Scientist: The target is the negative transcriptional regulator of the cel operon, from Enterobacterales: MRRRAQAPHHASALLFQRLAMDLPASPSLDKLAHDSALRKETVIRAVKQDTGLTPASLINMARIEYAKTRLRAGDPIADVGYQAGFADQSHFHKTFVSYTAATPRQYAQSRSISDNK

The starting binder is a nanobody, numbered sequentially along its chain: QVQLQESGGGLVQAGGSLRLSCAASGYTVSSLATAWYRQAPGKEREFVAAIQSSGSTHYADSVKGRFTISRDNAKNTVYLQMNSLKPEDTAVYYCAAVRAEDGGPFDYWGQGTQVTVSS

In silico complex, binder last:
């Protein structure tokens, strides 16, 4: 058996668990490394290998995926930004656009129509 | 270096009032966006109220007209005045902050203070 990392790394699994539990708070990289019994550098490399993203980028993606869910549920856009943990509506909109290529308003309108459910 | 400490929680009967405090150290509250979130058992942590460095405020629909967020820059403290409390307001209340110029995700969180509203 070759010693390649073919199963998901424990640090990645823990990060995903923390994202589900801690949002809108950001999981601490220090705590993640401690709980994984790894150095931060190793955690970052393991997460990049498993996901193609840094932990910071993955956290932002998780915030935007959460925001998309709330927008589909019809929640007010201003509430969605705060609920996803953004302190500023402008930053929420810019981040949302950067990940989805649409504003939150465009997404809510288009997503509802596109889902056709 | 930034530390947030909540206080003022407790047990109160429905219809009562409490004032929560969030004492900040390591930064000034006038340079931060500060918010209150709450988490009831078995529920997601949810947004309650925010105050921007500019002084602008925003409230979740469920607390509008009952809760007021404010700050005292001299004491480096943000407050949440909670009036007309309902059993549904029972939760751990967390203070959260971020540098206002970043506008980014809330990076600083307190440990929480329990509010219990009995009917």
């Amino acid at each position: 058996m070759r010693r390649r990392a073919q199963a998901p790394h424990h640090a990645s699994a823990l990060l995903f668990q923390r994202l589900a539990m801690d949002l809108p708070a950001s999981p601490s990289l220090d705590k993640l490394a401690h709980d994984s019994a790894l150095r931060k550098e190793t955690v970052i490399r393991a997460v990049k290998q498993d996901t193609g993203l840094t932990p910071a980028s993955l956290i932002n993606m998780a915030r935007i995926e959460y925001a998309k869910t709330r927008l589909r549920a019809g929640d007010p856009i201003a509430d969605v930004g705060y609920q996803a943990g953004f302190a500023d509506q402008s930053h929420f909109h810019k981040t949302f656009v950067s990940y989805t290529a649409a504003t939150p308003r465009q997404y809510a309108q288009s997503r509802s129509i596109s889902d056709n459910k | 270096q930034v530390q947030l400490q909540e206080s003022g929680g407790g047990l109160v009967q429905a219809g009562g009032s409490l004032r929560l405090s969030c004492a900040a150290s390591g930064y000034t509250v006038s340079s931060l966006a500060t918010a209150w979130y709450r988490q009831a058992p078995g529920k997601e942590r949810e947004f309650v109220a925010a105050i921007q460095s500019s002084g602008s405020t925003h409230y979740a629909d469920s607390v509008k007209g009952r809760f007021t967020i404010s700050r005292d820059n001299a004491k480096n403290t943000v407050y949440l005045q909670m009036n007309s409390l309902k059993p549904e307001d029972t939760a751990v209340y967390y203070c959260a902050a971020v540098r206002a110029e970043d506008g980014g995700p809330f990076d600083y969180w307190g440990q929480g203070t329990q509010v219990t509203v009995s009917s």

Colleague: All the structures and effects here come from computation, not from laboratory measurement.

Scientist: What does His58Val, in the binder's CDR2, do in the first round?

Colleague: Predicted binding is greatly reduced, so the start remains the running best. His58 hydrogen-bonds to target Asp79 and rests against target Tyr82. Valine's short side chain cannot make that bond, which may be why no reliable binding arrangement emerges.

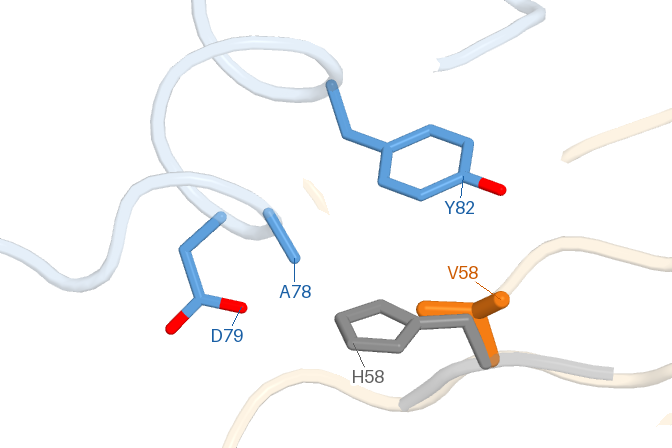
His58Val is overlaid on the earlier pose, with the old side chain gray, the new one orange, and target Ala78, Asp79 and Tyr82 blue. Throughout, dashed lines are the polar contacts of just the one model drawn; a bond that most other predictions lack is treated as absent in the text.

Scientist: And Gln52Ile, also in CDR2?

Colleague: The predicted effect is strongly negative. Gln52 hydrogen-bonds to target Tyr82 and the backbone of target Ala87. Isoleucine has no polar group to replace the amide, a plausible reason the variant cannot be placed with confidence.

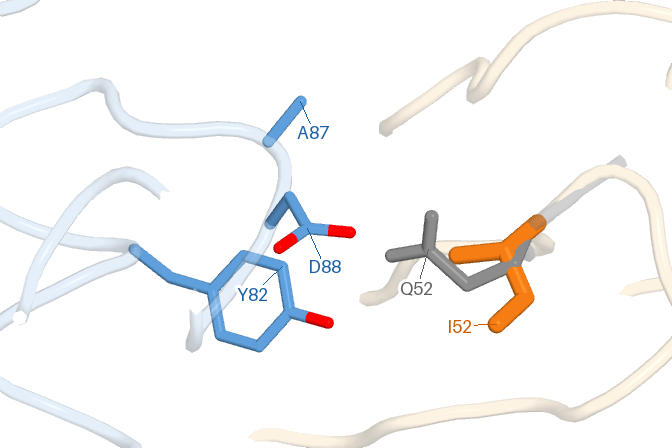
Gln52Ile is overlaid on the earlier pose near target Tyr82, Ala87 and Asp88.

Scientist: What about His58Tyr?

Colleague: Predicted binding falls sharply, and the docking is uncertain. Tyrosine offers a ring and a hydrogen-bond donor, but it is longer than histidine. It may be unable to meet target Asp79 while lying against target Tyr82.

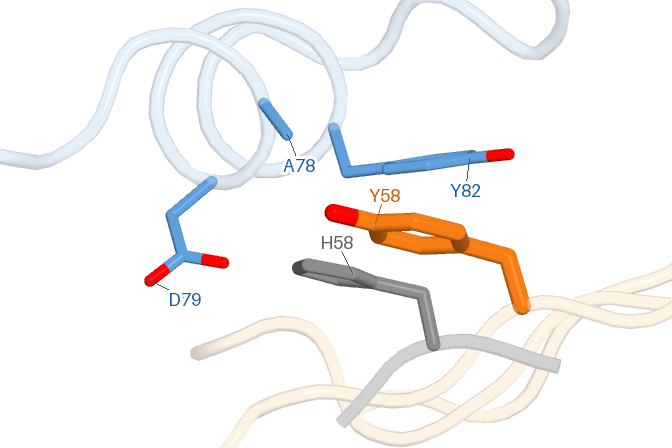
His58Tyr is shown with target Ala78, Asp79 and Tyr82.

Scientist: How does His58Trp+Phe106Val fare?

Colleague: It has a large negative predicted effect, with no dependable complex. Phe106, in CDR3, lies against target Gly85, Phe86 and Ala87, and its backbone bonds to that of Gly85. Valine would cover less surface, while tryptophan may be too bulky for position 58. Either could be responsible.

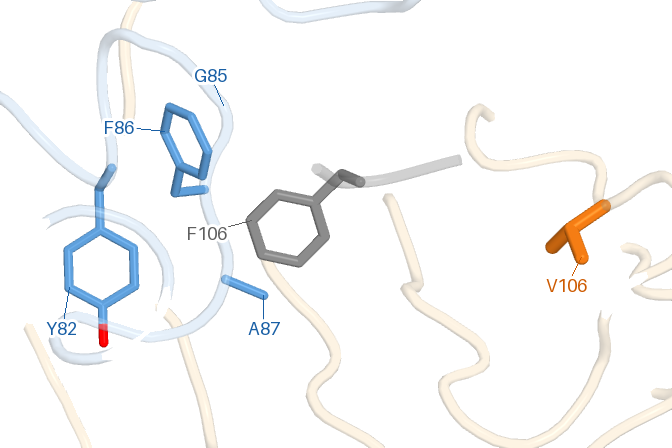
Phe106Val is overlaid on the earlier pose beside target Tyr82, Gly85, Phe86 and Ala87.

Scientist: What happens with Gln52Trp?

Colleague: Predicted binding is much reduced. There is no trustworthy arrangement to inspect, but a large, rigid indole probably cannot reproduce glutamine's bonds to target Tyr82 and Ala87.

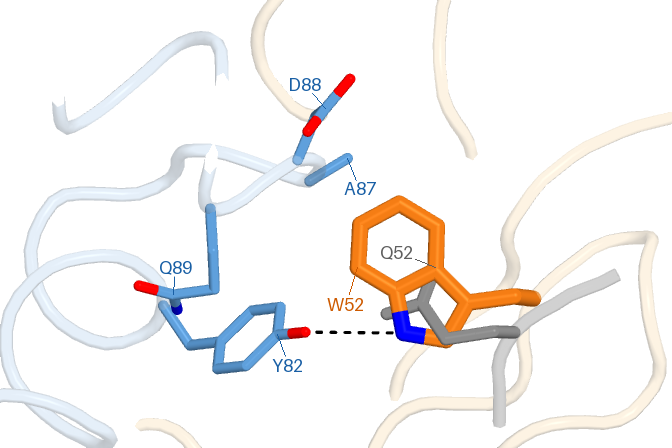
Gln52Trp is shown with target Tyr82, Ala87, Asp88 and Gln89.

Scientist: And Gln52Phe?

Colleague: Again the predicted effect is strongly negative, and the placement is unresolved. Phenylalanine's ring cannot supply glutamine's hydrogen bonds. Together with isoleucine and tryptophan, it suggests that hydrophobic bulk is a poor substitute for a slim polar side chain here.

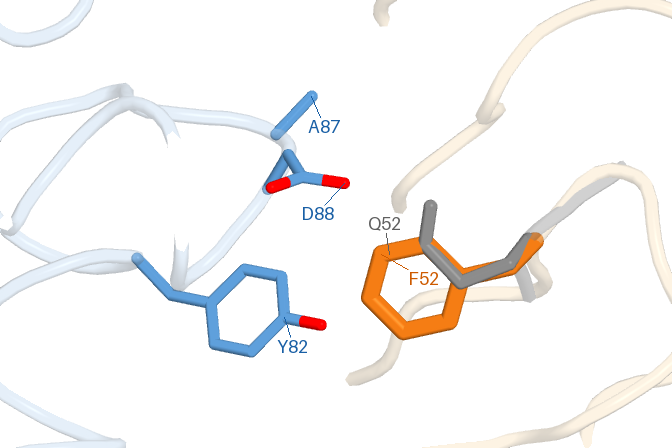
Gln52Phe is overlaid on the earlier pose near target Tyr82, Ala87 and Asp88.

Scientist: What does Val98Ala+Gly104Ala do in CDR3?

Colleague: Predicted binding is improved, and this becomes the running best. Position 98 only grazes target Ala87, before and after. Position 104 loses a backbone hydrogen bond to target His91 and just brushes that residue and Ala87. These contacts don't explain the gain. Alanine may restrain the loop more than glycine does, but neither mutation can be credited alone.

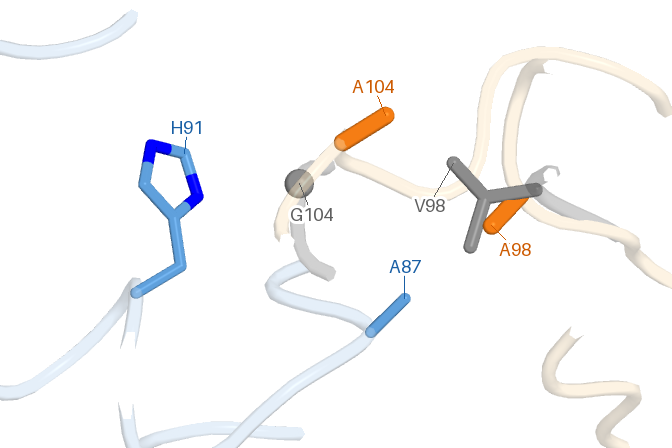
Val98Ala+Gly104Ala is shown with target Ala87 and His91.

Scientist: On that background, what about His58Val+Gly103His?

Colleague: The predicted effect is negative, so neither is kept. Val58 still touches target Tyr82 but loses histidine's contact with target Ala78 and its bond to Asp79. In CDR3, position 103 keeps its backbone bond to target His91. The visible losses point toward position 58, though the pair does not isolate it.

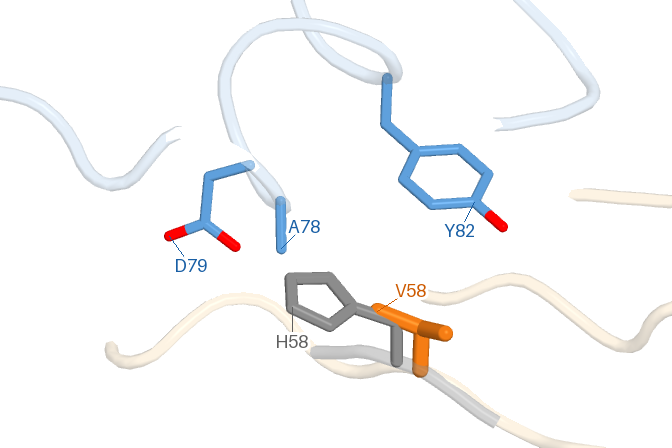
His58Val is shown with target Ala78, Asp79 and Tyr82.

Scientist: How does His58Arg+Pro105Tyr compare?

Colleague: It improves predicted binding and takes over as the running best. Arg58 keeps the packing against target Ala78 and Tyr82 and forms a salt bridge with Asp79. In CDR3, Pro105 touched only target Arg63. Tyr105 keeps that contact, lies against target Phe86 and His91, and hydrogen-bonds to target Asn60 and His91. A ring with a polar tip seems well suited to this mixed surface. Binder Ala104 also gains backbone bonds to target Ala87 and Asp88 and settles against His91.

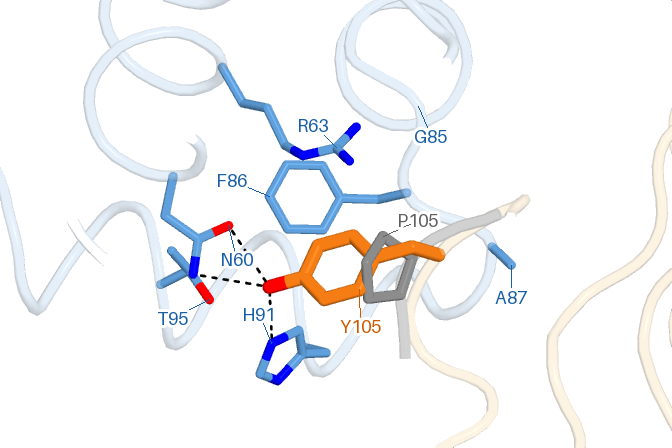
Pro105Tyr is shown with target residues including Asn60, Arg63, Phe86 and His91.

Scientist: From there, what does Arg58Lys+Tyr105Phe do?

Colleague: Predicted binding is essentially unchanged, and the running best stays. Lys58 retains target Tyr82 but loses Ala78 and the salt bridge. Phe105 keeps the ring's packing without tyrosine's hydrogen bonds. That suggests those polar links are dispensable in this setting.

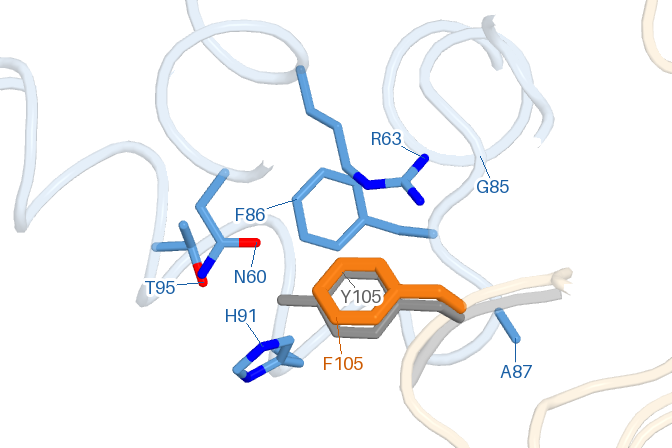
Tyr105Phe is shown with target residues including Asn60, Arg63, Phe86 and His91.

Scientist: And Arg58Asp+Ala98Val?

Colleague: The predicted effect is about neutral, so the pair is not carried forward. Asp58 gives up target Ala78 and Asp79 but touches and hydrogen-bonds to target Tyr82. Val98 remains at the fringe of target Ala87, and binder Ala104 loses its backbone bond to target Asp88. Tolerance of a charge reversal again suggests that the salt bridge adds little.

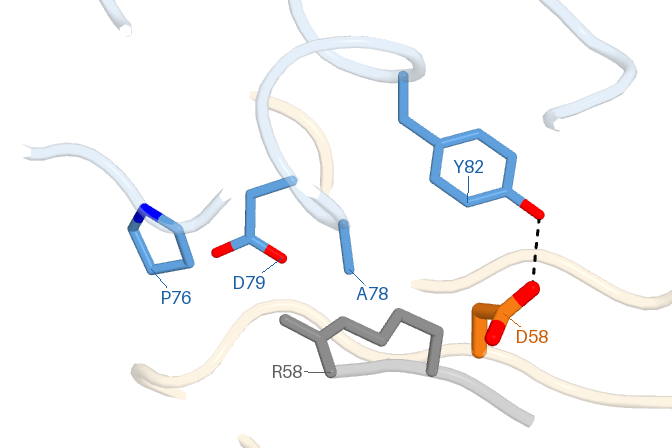
Arg58Asp is shown with target Pro76, Ala78, Asp79 and Tyr82.

Scientist: What comes of Ala98Tyr+Phe106Val?

Colleague: Predicted binding drops steeply, with no convincing fit. Phe106 spans target Tyr82, Phe86 and Ala87 in the running best, and valine is probably too small to do so. Tyrosine at 98 could also crowd the loop.

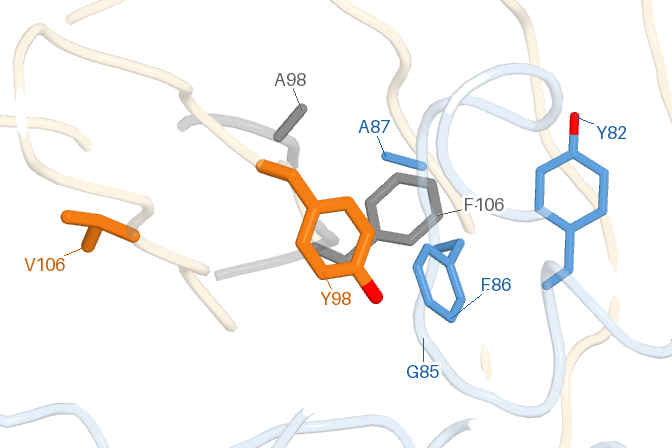
Ala98Tyr+Phe106Val is overlaid on the earlier pose beside target Tyr82, Gly85, Phe86 and Ala87.

Scientist: What about Arg58Ile+Phe106Gln?

Colleague: The predicted effect is heavily negative, and the binder's position is uncertain. Isoleucine cannot pair with target Asp79, and glutamine puts a polar amide where a ring met target Phe86. Both replaced residues also touched target Tyr82, so either mutation may contribute.

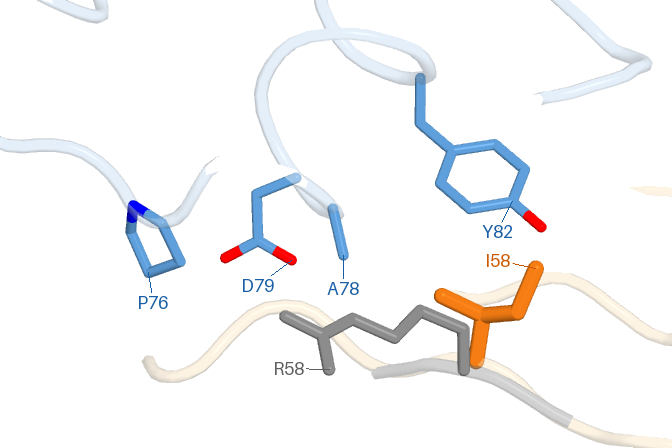
Arg58Ile is overlaid on the earlier pose near target Pro76, Ala78, Asp79 and Tyr82.

Scientist: How does the round with Gln52Ile+Tyr105Phe go?

Colleague: Predicted binding is far lower, without a reliable complex. The new side chains cannot make Gln52's bond to target Tyr82 or Tyr105's bonds to target Asn60 and His91. Gln52Ile is the likelier cause, since it was damaging alone, whereas Phe105 was tolerated alongside Lys58.

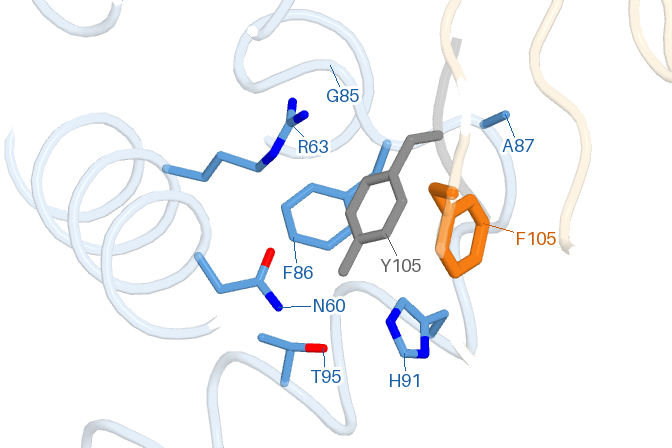
Tyr105Phe is overlaid on the earlier pose near target Asn60, Arg63, Phe86 and His91.

Scientist: And Arg58His by itself?

Colleague: The predicted effect is positive, making this the running best. His58 keeps the packing against target Ala78 and Tyr82 and trades the Asp79 salt bridge for a hydrogen bond, while binder Ala104 loses its backbone bond to target Asp88. The compact ring may fit better than flexible arginine. This design differs from the Val98Ala+Gly104Ala variant only by Pro105Tyr, so that mutation earns credit of its own.

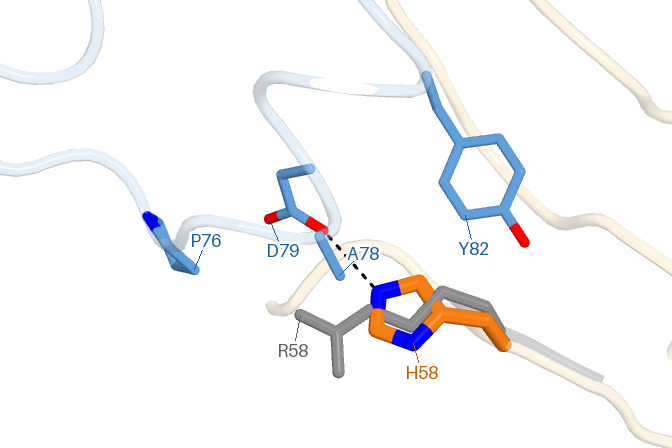
Arg58His is shown with target Pro76, Ala78, Asp79 and Tyr82.

Scientist: What does Ala104Val+Tyr105Trp do?

Colleague: It greatly reduces predicted binding and leaves the docking unresolved. Ala104 sits against target His91 and bonds to the backbone of target Ala87, while Tyr105 reaches target Asn60 and lies on Arg63, Phe86 and His91. Enlarging both neighbours may overfill this space.

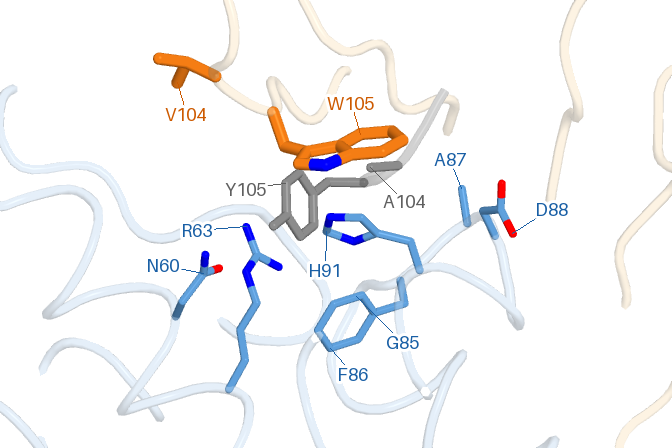
Ala104Val+Tyr105Trp is overlaid on the earlier pose near target Asn60, Arg63, Phe86, Ala87 and His91.

Scientist: And Gly103Phe+Ala104Tyr?

Colleague: Predicted binding stays about level, and the running best holds. Phe103, like glycine, only skims target Ala87 and Asp88. Tyr104 keeps alanine's contacts and adds packing and a backbone bond with target Asp88, while binder Glu44 gains a salt bridge to target Arg70. The extra contacts bring no clear benefit, but evidently some bulk can fit at 104.

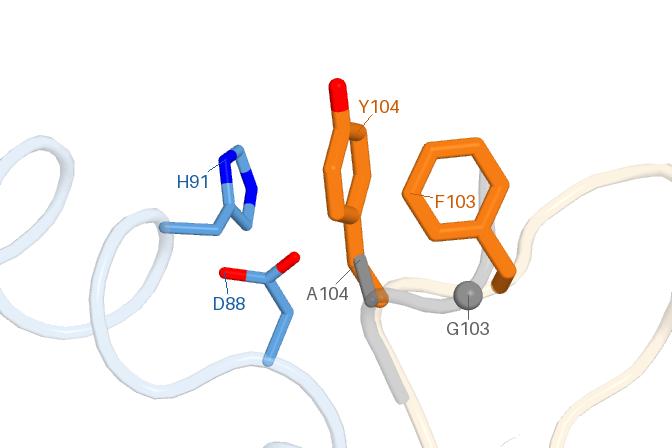
Gly103Phe+Ala104Tyr is shown with target Asp88 and His91.

Scientist: What happens with Ala98Met+Phe106Val?

Colleague: The predicted effect is strongly negative, and the binder shifts. Val106 has no lasting contact with the target, while Met98 reaches target Phe86 and His91. Binder Ala33 and Ala35 now meet target Asp88 and Ala87, respectively, but Ala104 loses its hold on target Ala87 and His91, and Tyr105 its bond to target Asn60. Phe106 may anchor the loop, although it is never mutated alone.

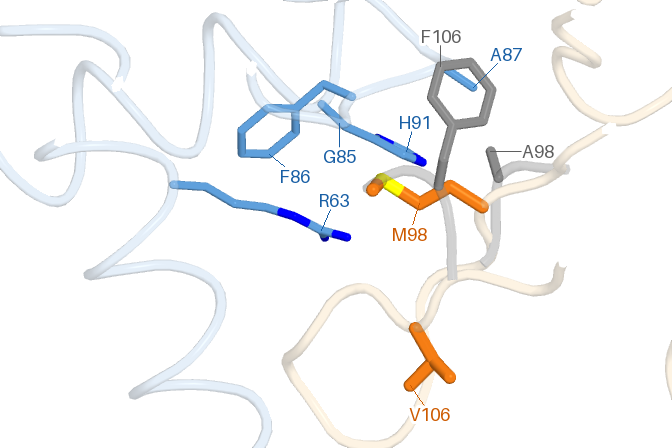
Ala98Met+Phe106Val is shown with the old binder overlaid on the new pose, near target Arg63, Gly85, Phe86, Ala87 and His91.

Scientist: How about His58Arg+Gly103Trp?

Colleague: Predicted binding is reduced, so the running best stands. Arg58 restores the salt bridge to target Asp79, and binder Ala104 regains its backbone bond to target Asp88, while Trp103 hardly reaches target Ala87. The contacts don't account for the decline, but it agrees with the earlier preference for histidine. Tryptophan may contribute too.

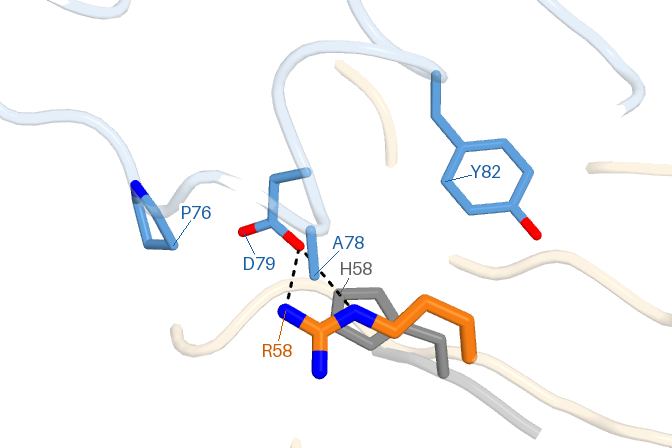
His58Arg is shown with target Pro76, Ala78, Asp79 and Tyr82.

Scientist: Which design is best overall?

Colleague: The one carrying Val98Ala+Gly104Ala+Pro105Tyr. Its predicted binding is much improved over the start, and its modelled interface is moderately confident. Its sequence is: QVQLQESGGGLVQAGGSLRLSCAASGYTVSSLATAWYRQAPGKEREFVAAIQSSGSTHYADSVKGRFTISRDNAKNTVYLQMNSLKPEDTAVYYCAAARAEDGAYFDYWGQGTQVTVSS

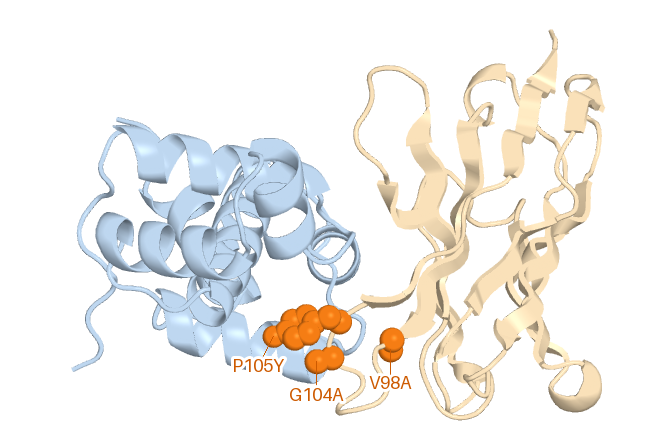
The final complex shows the target in pale blue and the binder in pale orange, with side chains that differ from the start as orange spheres.

Scientist: So what does this target want from a binder?

Colleague: The predictions favor surrounding target Tyr82 with binder Tyr37, Phe47, Ala50, Gln52, His58 and Phe106. The framework also covers target Pro24 through Tyr37, Arg45 and Trp109, though these rounds do not test those positions.

In CDR2, they favor glutamine at 52, bonding to target Tyr82 and Ala87, and histidine at 58, combining packing with a bond to target Asp79. In CDR3, they favor phenylalanine at 106 and tyrosine at 105, both against target Phe86, with phenylalanine apparently tolerable at 105. Alanines at 98 and 104 help as a pair, and larger residues at 103 show no advantage.

They argue against hydrophobic replacements at 52, valine or tyrosine at 58, enlarging 104 and 105 together to valine and tryptophan, and giving up the ring at 106. At 58, fit appears to matter more than opposite charge.